Reading mutations in a minibinder against Nuclear receptor 2C2-associated protein

The target is Nuclear receptor 2C2-associated protein.

Target sequence: MASQLICSETQSRVSSVLNRDVKQFGKKFMFDCNEETCWNSDQGDCQWVLLEFPRSVKVSVVKLQFQGGFSAKTCRLEGCCKDGDFTELSQFYPEDNNCLQISSLKLKILFENSTDFFGRIIVYSLDLLGEKTS

Starting binder, the first reference: GRYRLEPTFRLPGTNGIEVTITYIVDFDHPPPDQTVTVRVVDANGREVEFTFEYEFNEETDEYELVRERQ

Every structure here is predicted, and every verdict on binding is computed from those structures rather than measured.

What happens when the binder takes the mutations I24G/A43N? Result: predicted binding is greatly reduced, and the candidate cannot be placed reliably on the target. In the reference, Ile24 on the binder's second strand makes backbone hydrogen bonds with target Phe66, Gln67 and Gly68 and rests against target Tyr124. Binder Ala43, in a loop, only grazes target Asn97. Glycine removes a side chain and loosens a strand, making it the likelier cause, though the pair does not isolate it.

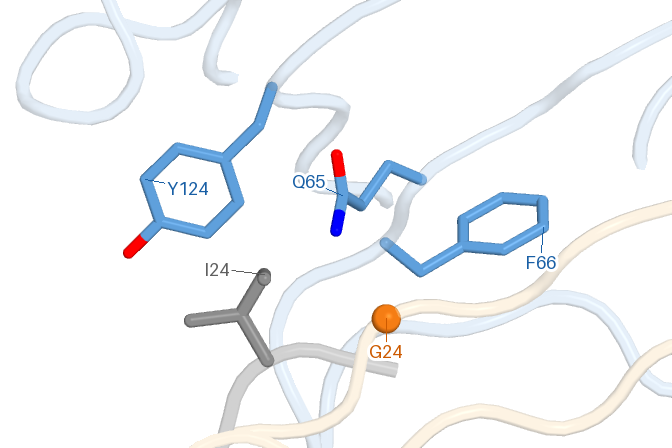
I24G beside target Gln65, Phe66 and Tyr124, with the old side chain in gray, the new residue in orange and the target in blue. The close-ups each come from a single predicted structure, whose polar contacts are dashed; a bond that most other predictions lack is treated as absent in the text.

How does I24A fare on its own? Result: the modelled interface deteriorates sharply, again with no dependable binding position. Alanine offers the same backbone groups as isoleucine, which suggests that the larger, strand-favoring side chain against target Tyr124 helps hold this stretch in place.

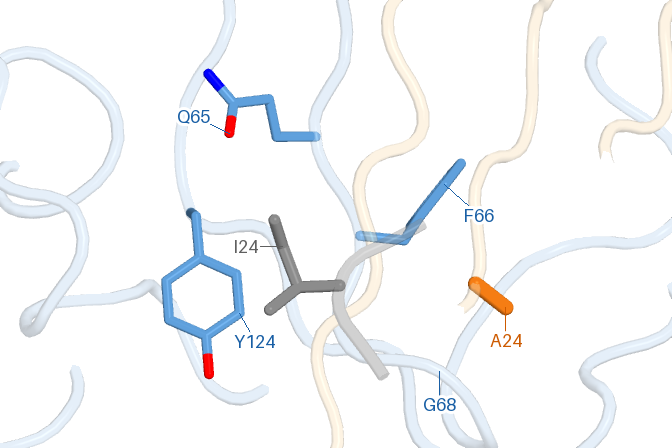
I24A laid onto the reference pose, with target Gln65, Phe66, Gly68 and Tyr124.

What about glutamate at both positions, I24E/A43E? Result: predicted binding is much reduced. The binder shifts, and its Glu24 pairs with target Val62 and Leu64, formerly the partners of binder Thr20. Binder Glu18 loses its backbone bonds to target Ser60 and Val62, while binder Glu43 finds no lasting partner. The second strand appears to have slipped out of register.

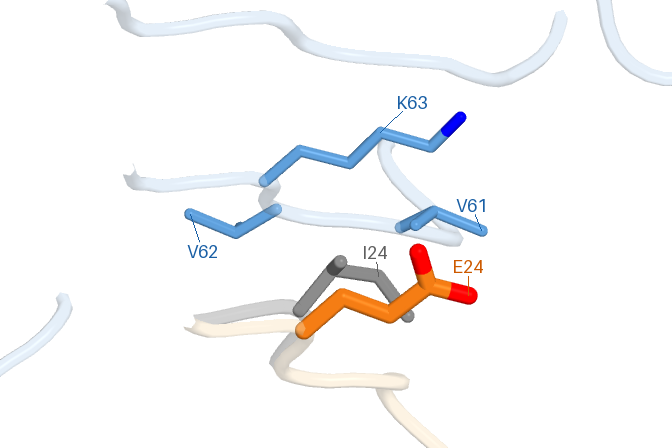
I24E with the old binder laid onto the new pose, near target Val61, Val62 and Lys63.

What do you expect from R4T/E18I, on the first and second strands? Result: predicted binding is essentially unchanged, and the starting design remains the reference. Binder Thr4 gives up arginine's salt bridge to target Glu35 and hydrogen bond to target Gln65. Binder Ile18 keeps the backbone pairing with target Ser60 and Val62. Either the arginine contacts are dispensable or the isoleucine offsets their loss.

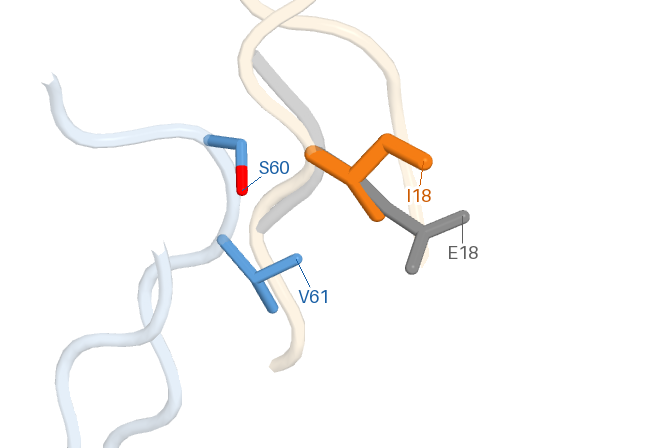
E18I alongside target Ser60 and Val61.

Where does R46N, on the fourth strand, take us? Result: the modelled interface improves greatly, and this candidate becomes the reference. Neither arginine nor asparagine holds a consistent contact with the target here, so the contacts do not explain the gain. An indirect effect of removing a positive charge is one possibility.

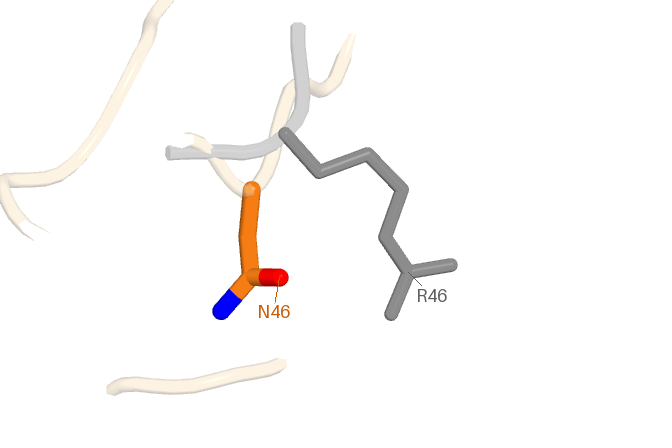
R46N, with no target residue near enough to draw.

How does the third strand respond to D33L/V40L? Result: predicted binding is sharply reduced, and the candidate has no trustworthy placement. In the reference, binder Val40 lies against target Leu77, while binder Asp33 has no regular partner on the target. Either leucine might disturb the strand, and this comparison cannot separate them.

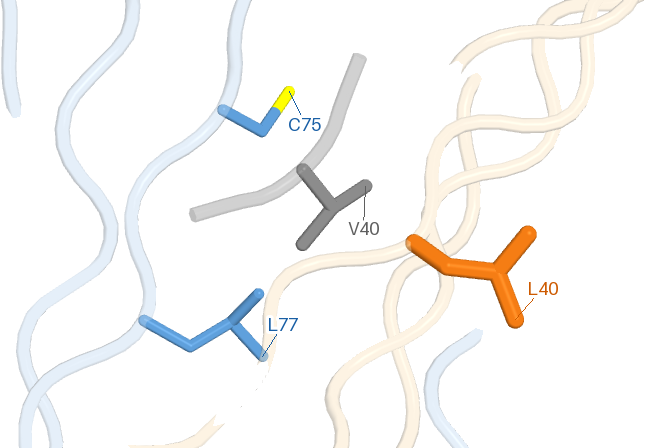
V40L laid onto the reference pose, beside target Cys75 and Leu77.

What follows from T20E/T22F, in the middle of the second strand? Result: the modelled interface deteriorates severely. Backbone pairing with target Val62, Leu64 and Phe66 survives, and binder Phe22 meets target Gln65 as threonine did. Binder Glu20 even adds packing against target Val61 and a salt bridge to target Lys63. These contacts do not account for the loss; perhaps the threonines, branched close to the backbone, support the strand's shape better.

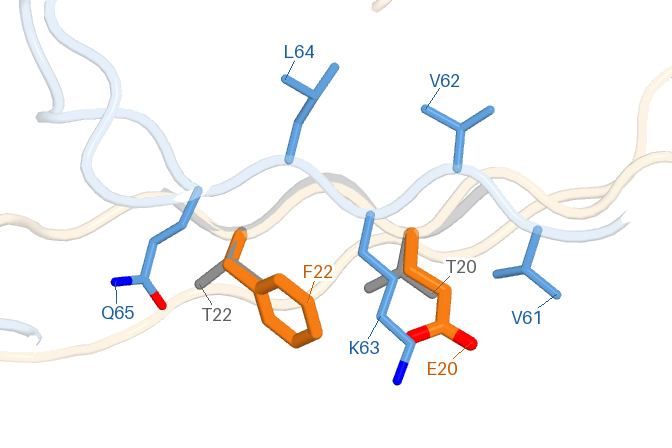
T20E/T22F along the target stretch from Val61 to Gln65.

What does V38W do on the third strand? Result: a large reduction in predicted binding. Valine only brushes target Lys73, whereas tryptophan presses against target Phe66, Ala72 and Cys75. Elsewhere, binder Asn15 gains contact with target Gln101, but binder Val41 loses its backbone bond to target Leu77. The bulky ring may wedge the paired strands apart.

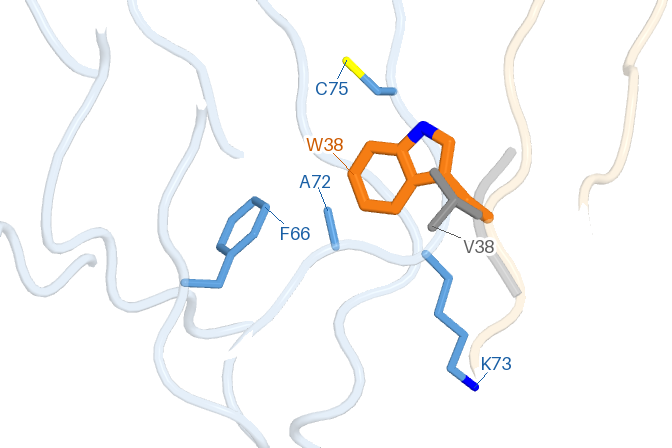
V38W among target Phe66, Ala72, Lys73 and Cys75.

How would you call P7A/Y23E? Result: predicted binding is improved, and both mutations join R46N in the reference. On the binder's second strand, Tyr23 lay against target Phe66 and Ser71; Glu23 instead hydrogen-bonds to that serine. Binder Leu11 now reaches target Leu77, although binder Val41 loses its backbone bond there. Position 7 stays out of the interface, but removing proline may regularize the first strand. Either that or the new polar contact could be responsible.

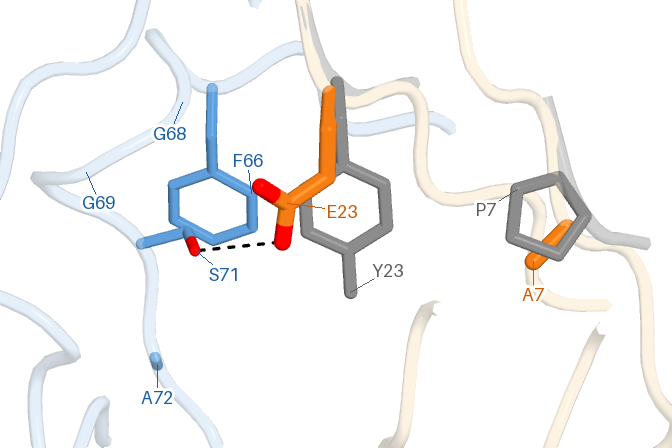
P7A/Y23E with target Phe66, Gly68, Gly69, Ser71 and Ala72.

What comes of E23Q/H29R? Result: the modelled interface deteriorates. Binder Gln23 still hydrogen-bonds to target Ser71, and binder loop position 29 has no settled target contact before or after. The contacts leave the loss unexplained, although both mutations make the binder less negative, which may matter.

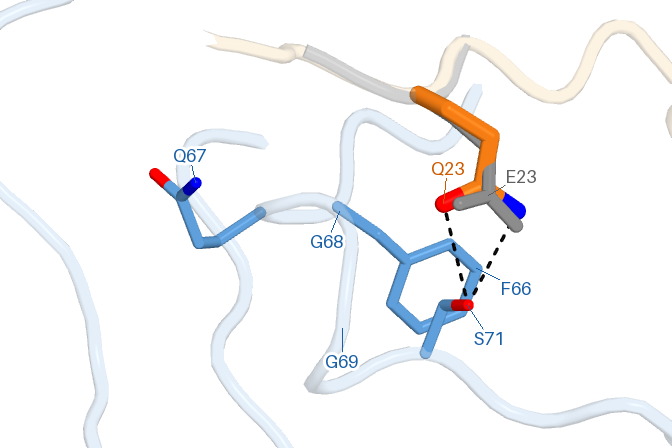
E23Q near target Phe66, Gln67, Gly68, Gly69 and Ser71.

What is the effect of R2K/N15D? Result: predicted binding is reduced. Arg2, on the binder's first strand, hydrogen-bonds to the backbone of target Glu35 and forms a salt bridge with target Glu36; lysine merely skims target Tyr124. In a binder loop, position 15 trades packing against target Gln101 for a backbone hydrogen bond to it. Arginine's broad, hydrogen-bonding head plausibly suits the acidic loop better than lysine's amine, but the aspartate may share the blame.

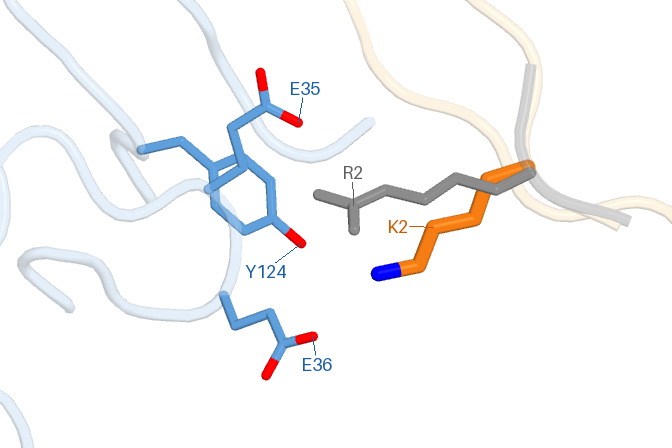
R2K with target Glu35, Glu36 and Tyr124.

How does the present reference take I24E/F56Y? Result: the modelled interface deteriorates. This time binder Glu24 stays in register, keeps the packing against target Gln65 and Tyr124, and hydrogen-bonds to that glutamine. However, its negative charge sits near target Glu35, and binder Arg4 loses its own bond to target Gln65. Position 56, on the binder's fourth strand, remains outside the interface, so repulsion is a reasonable suspect.

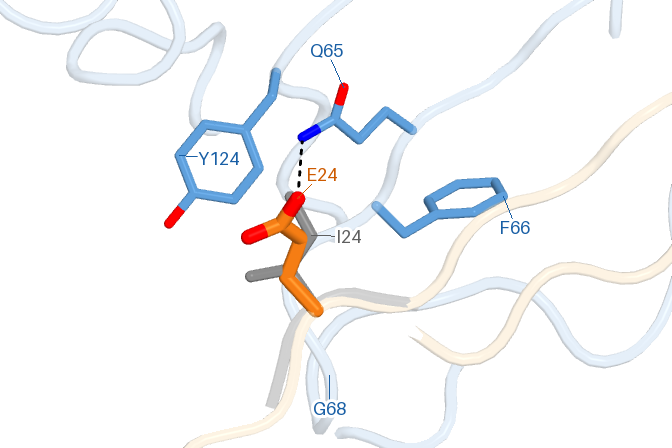
I24E beside target Gln65, Phe66, Gly68 and Tyr124.

What would you predict for L11F/E18G? Result: predicted binding is reduced. Binder Phe11 leans on target Leu77 as leucine did, and binder Gly18 preserves the backbone bonds to target Ser60 and Val62. With the partners unchanged, the cause is uncertain: glycine may make the strand too flexible, or the ring may fit less well.

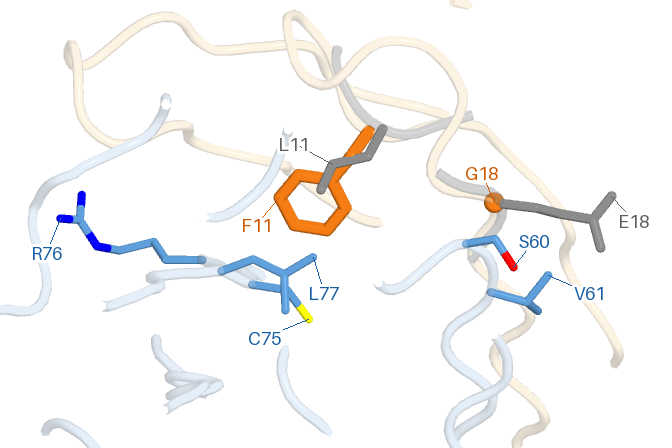
L11F/E18G with target Ser60, Val61, Cys75, Arg76 and Leu77.

And how does F9L/V40L turn out? Result: the modelled interface improves, and the reference takes on both mutations. Binder position 9, on the first strand, has no persistent target contact, and Leu40 touches target Cys75 as lightly as valine did. The differences lie elsewhere: binder Ile17 gains packing against target Gln101, binder Val19 meets target Val62, and binder Thr14 takes over from Gly13 in bonding to that glutamine. This suggests subtle repacking within the binder. It also casts suspicion on D33L in the earlier pairing with V40L, although the reference has since changed.

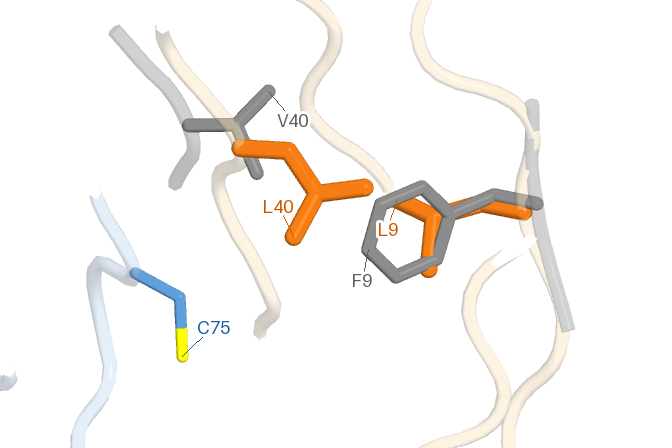
F9L/V40L with target Cys75.

What happens with P12V/R39M? Result: predicted binding is greatly reduced. Binder Arg39 had paired through its backbone with target Lys73 and Cys75 and lain against target Thr74. Methionine removes a positive charge near target Arg76, yet the binder shifts, leaving it only packing against target Lys73. Binder positions 12 and 14 lose their bonds to target Gln101, and the arginines on the binder's first strand rearrange around target Glu35. Either mutation could set off this wider disturbance.

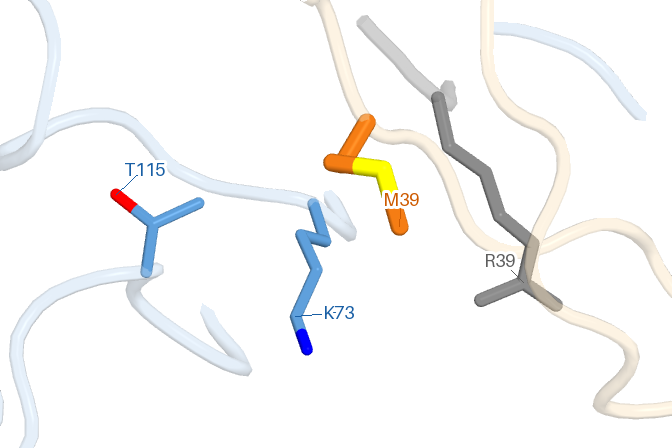
R39M with the old binder laid onto the new pose, near target Lys73 and Thr115.

How do the loop mutations H29R/A43E fare? Result: predicted binding is about the same, so the reference stays. Binder Ala43 had touched target Pro94; glutamate hydrogen-bonds with the backbone of target Leu77, Gly79, Cys99 and Leu100 and nestles against target Asn97 and Asn98. Meanwhile binder Thr14 and Ile17 let go of target Gln101, and binder Arg29 finds no stable partner. The gains and losses may cancel.

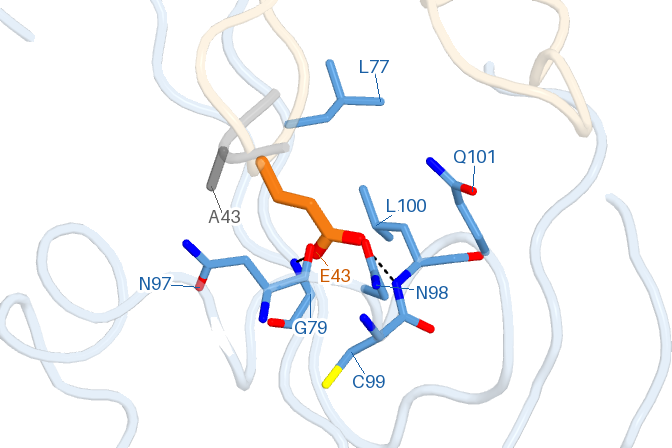
A43E with target Leu77, Gly79 and the stretch from Asn97 to Gln101.

What do you make of T14I/I17F? Result: the modelled interface holds roughly level, and neither mutation is kept. In the binder loop, Ile14 exchanges a backbone bond to target Gln101 for packing against target Leu100 and Gln101. On the second strand, Phe17 leaves that glutamine, keeps target Leu100 and reaches target Val59, Val62 and Leu77. This hydrophobic patch seems to accommodate a ring, with no net benefit from the pair.

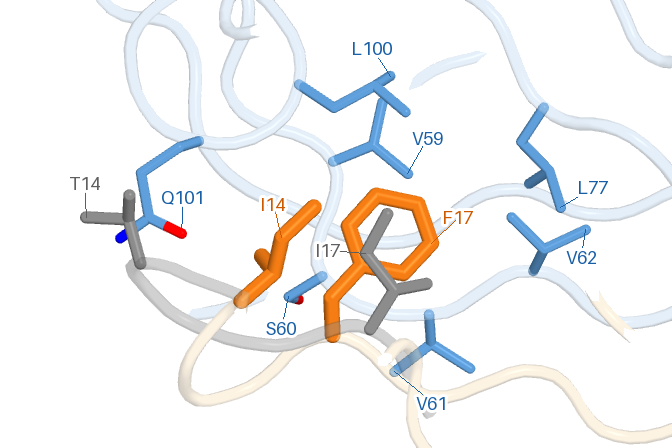
T14I/I17F among target Val59, Val62, Leu77, Leu100 and Gln101.

The best design overall carries P7A/F9L/Y23E/V40L/R46N. Its interface is modelled with confidence, and its predicted binding is greatly improved over the start.

Final sequence: GRYRLEATLRLPGTNGIEVTITEIVDFDHPPPDQTVTVRLVDANGNEVEFTFEYEFNEETDEYELVRERQ

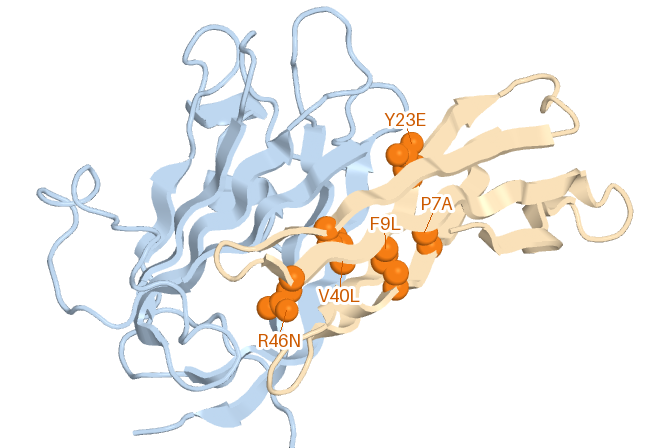
The whole final complex, with the target in pale blue, the binder in pale orange and the side chains that differ from the start as orange spheres.

What, then, does this target want from a binder? The predictions favor backbone pairing along its strand edges. Binder positions 18, 20, 22 and 24 follow target Ser60 through Gly68, while binder Arg39 and Val41 follow target Lys73 through Leu77. The clearest side-chain preference is for hydrophobic, branched isoleucine at binder position 24, against target Tyr124, together with compact valine at binder position 38.

On the weaker evidence of paired mutations, the predictions favor a binder with threonines at 20 and 22, glutamate at 23 facing target Ser71, arginine at 2 facing target Glu35 and Glu36, and Pro12 and Arg39 retained. Binder position 18 accepts glutamate or isoleucine, and positions 14 and 17 tolerate hydrophobic replacements near target Leu100. Away from the interface, asparagine is strongly preferred to arginine at binder position 46.

The predictions argue against glycine, alanine or glutamate at binder position 24, tryptophan at 38, and changes that disrupt the strand pairing. Extra contacts alone are a poor guide, since several candidates gain them with no improvement in predicted binding.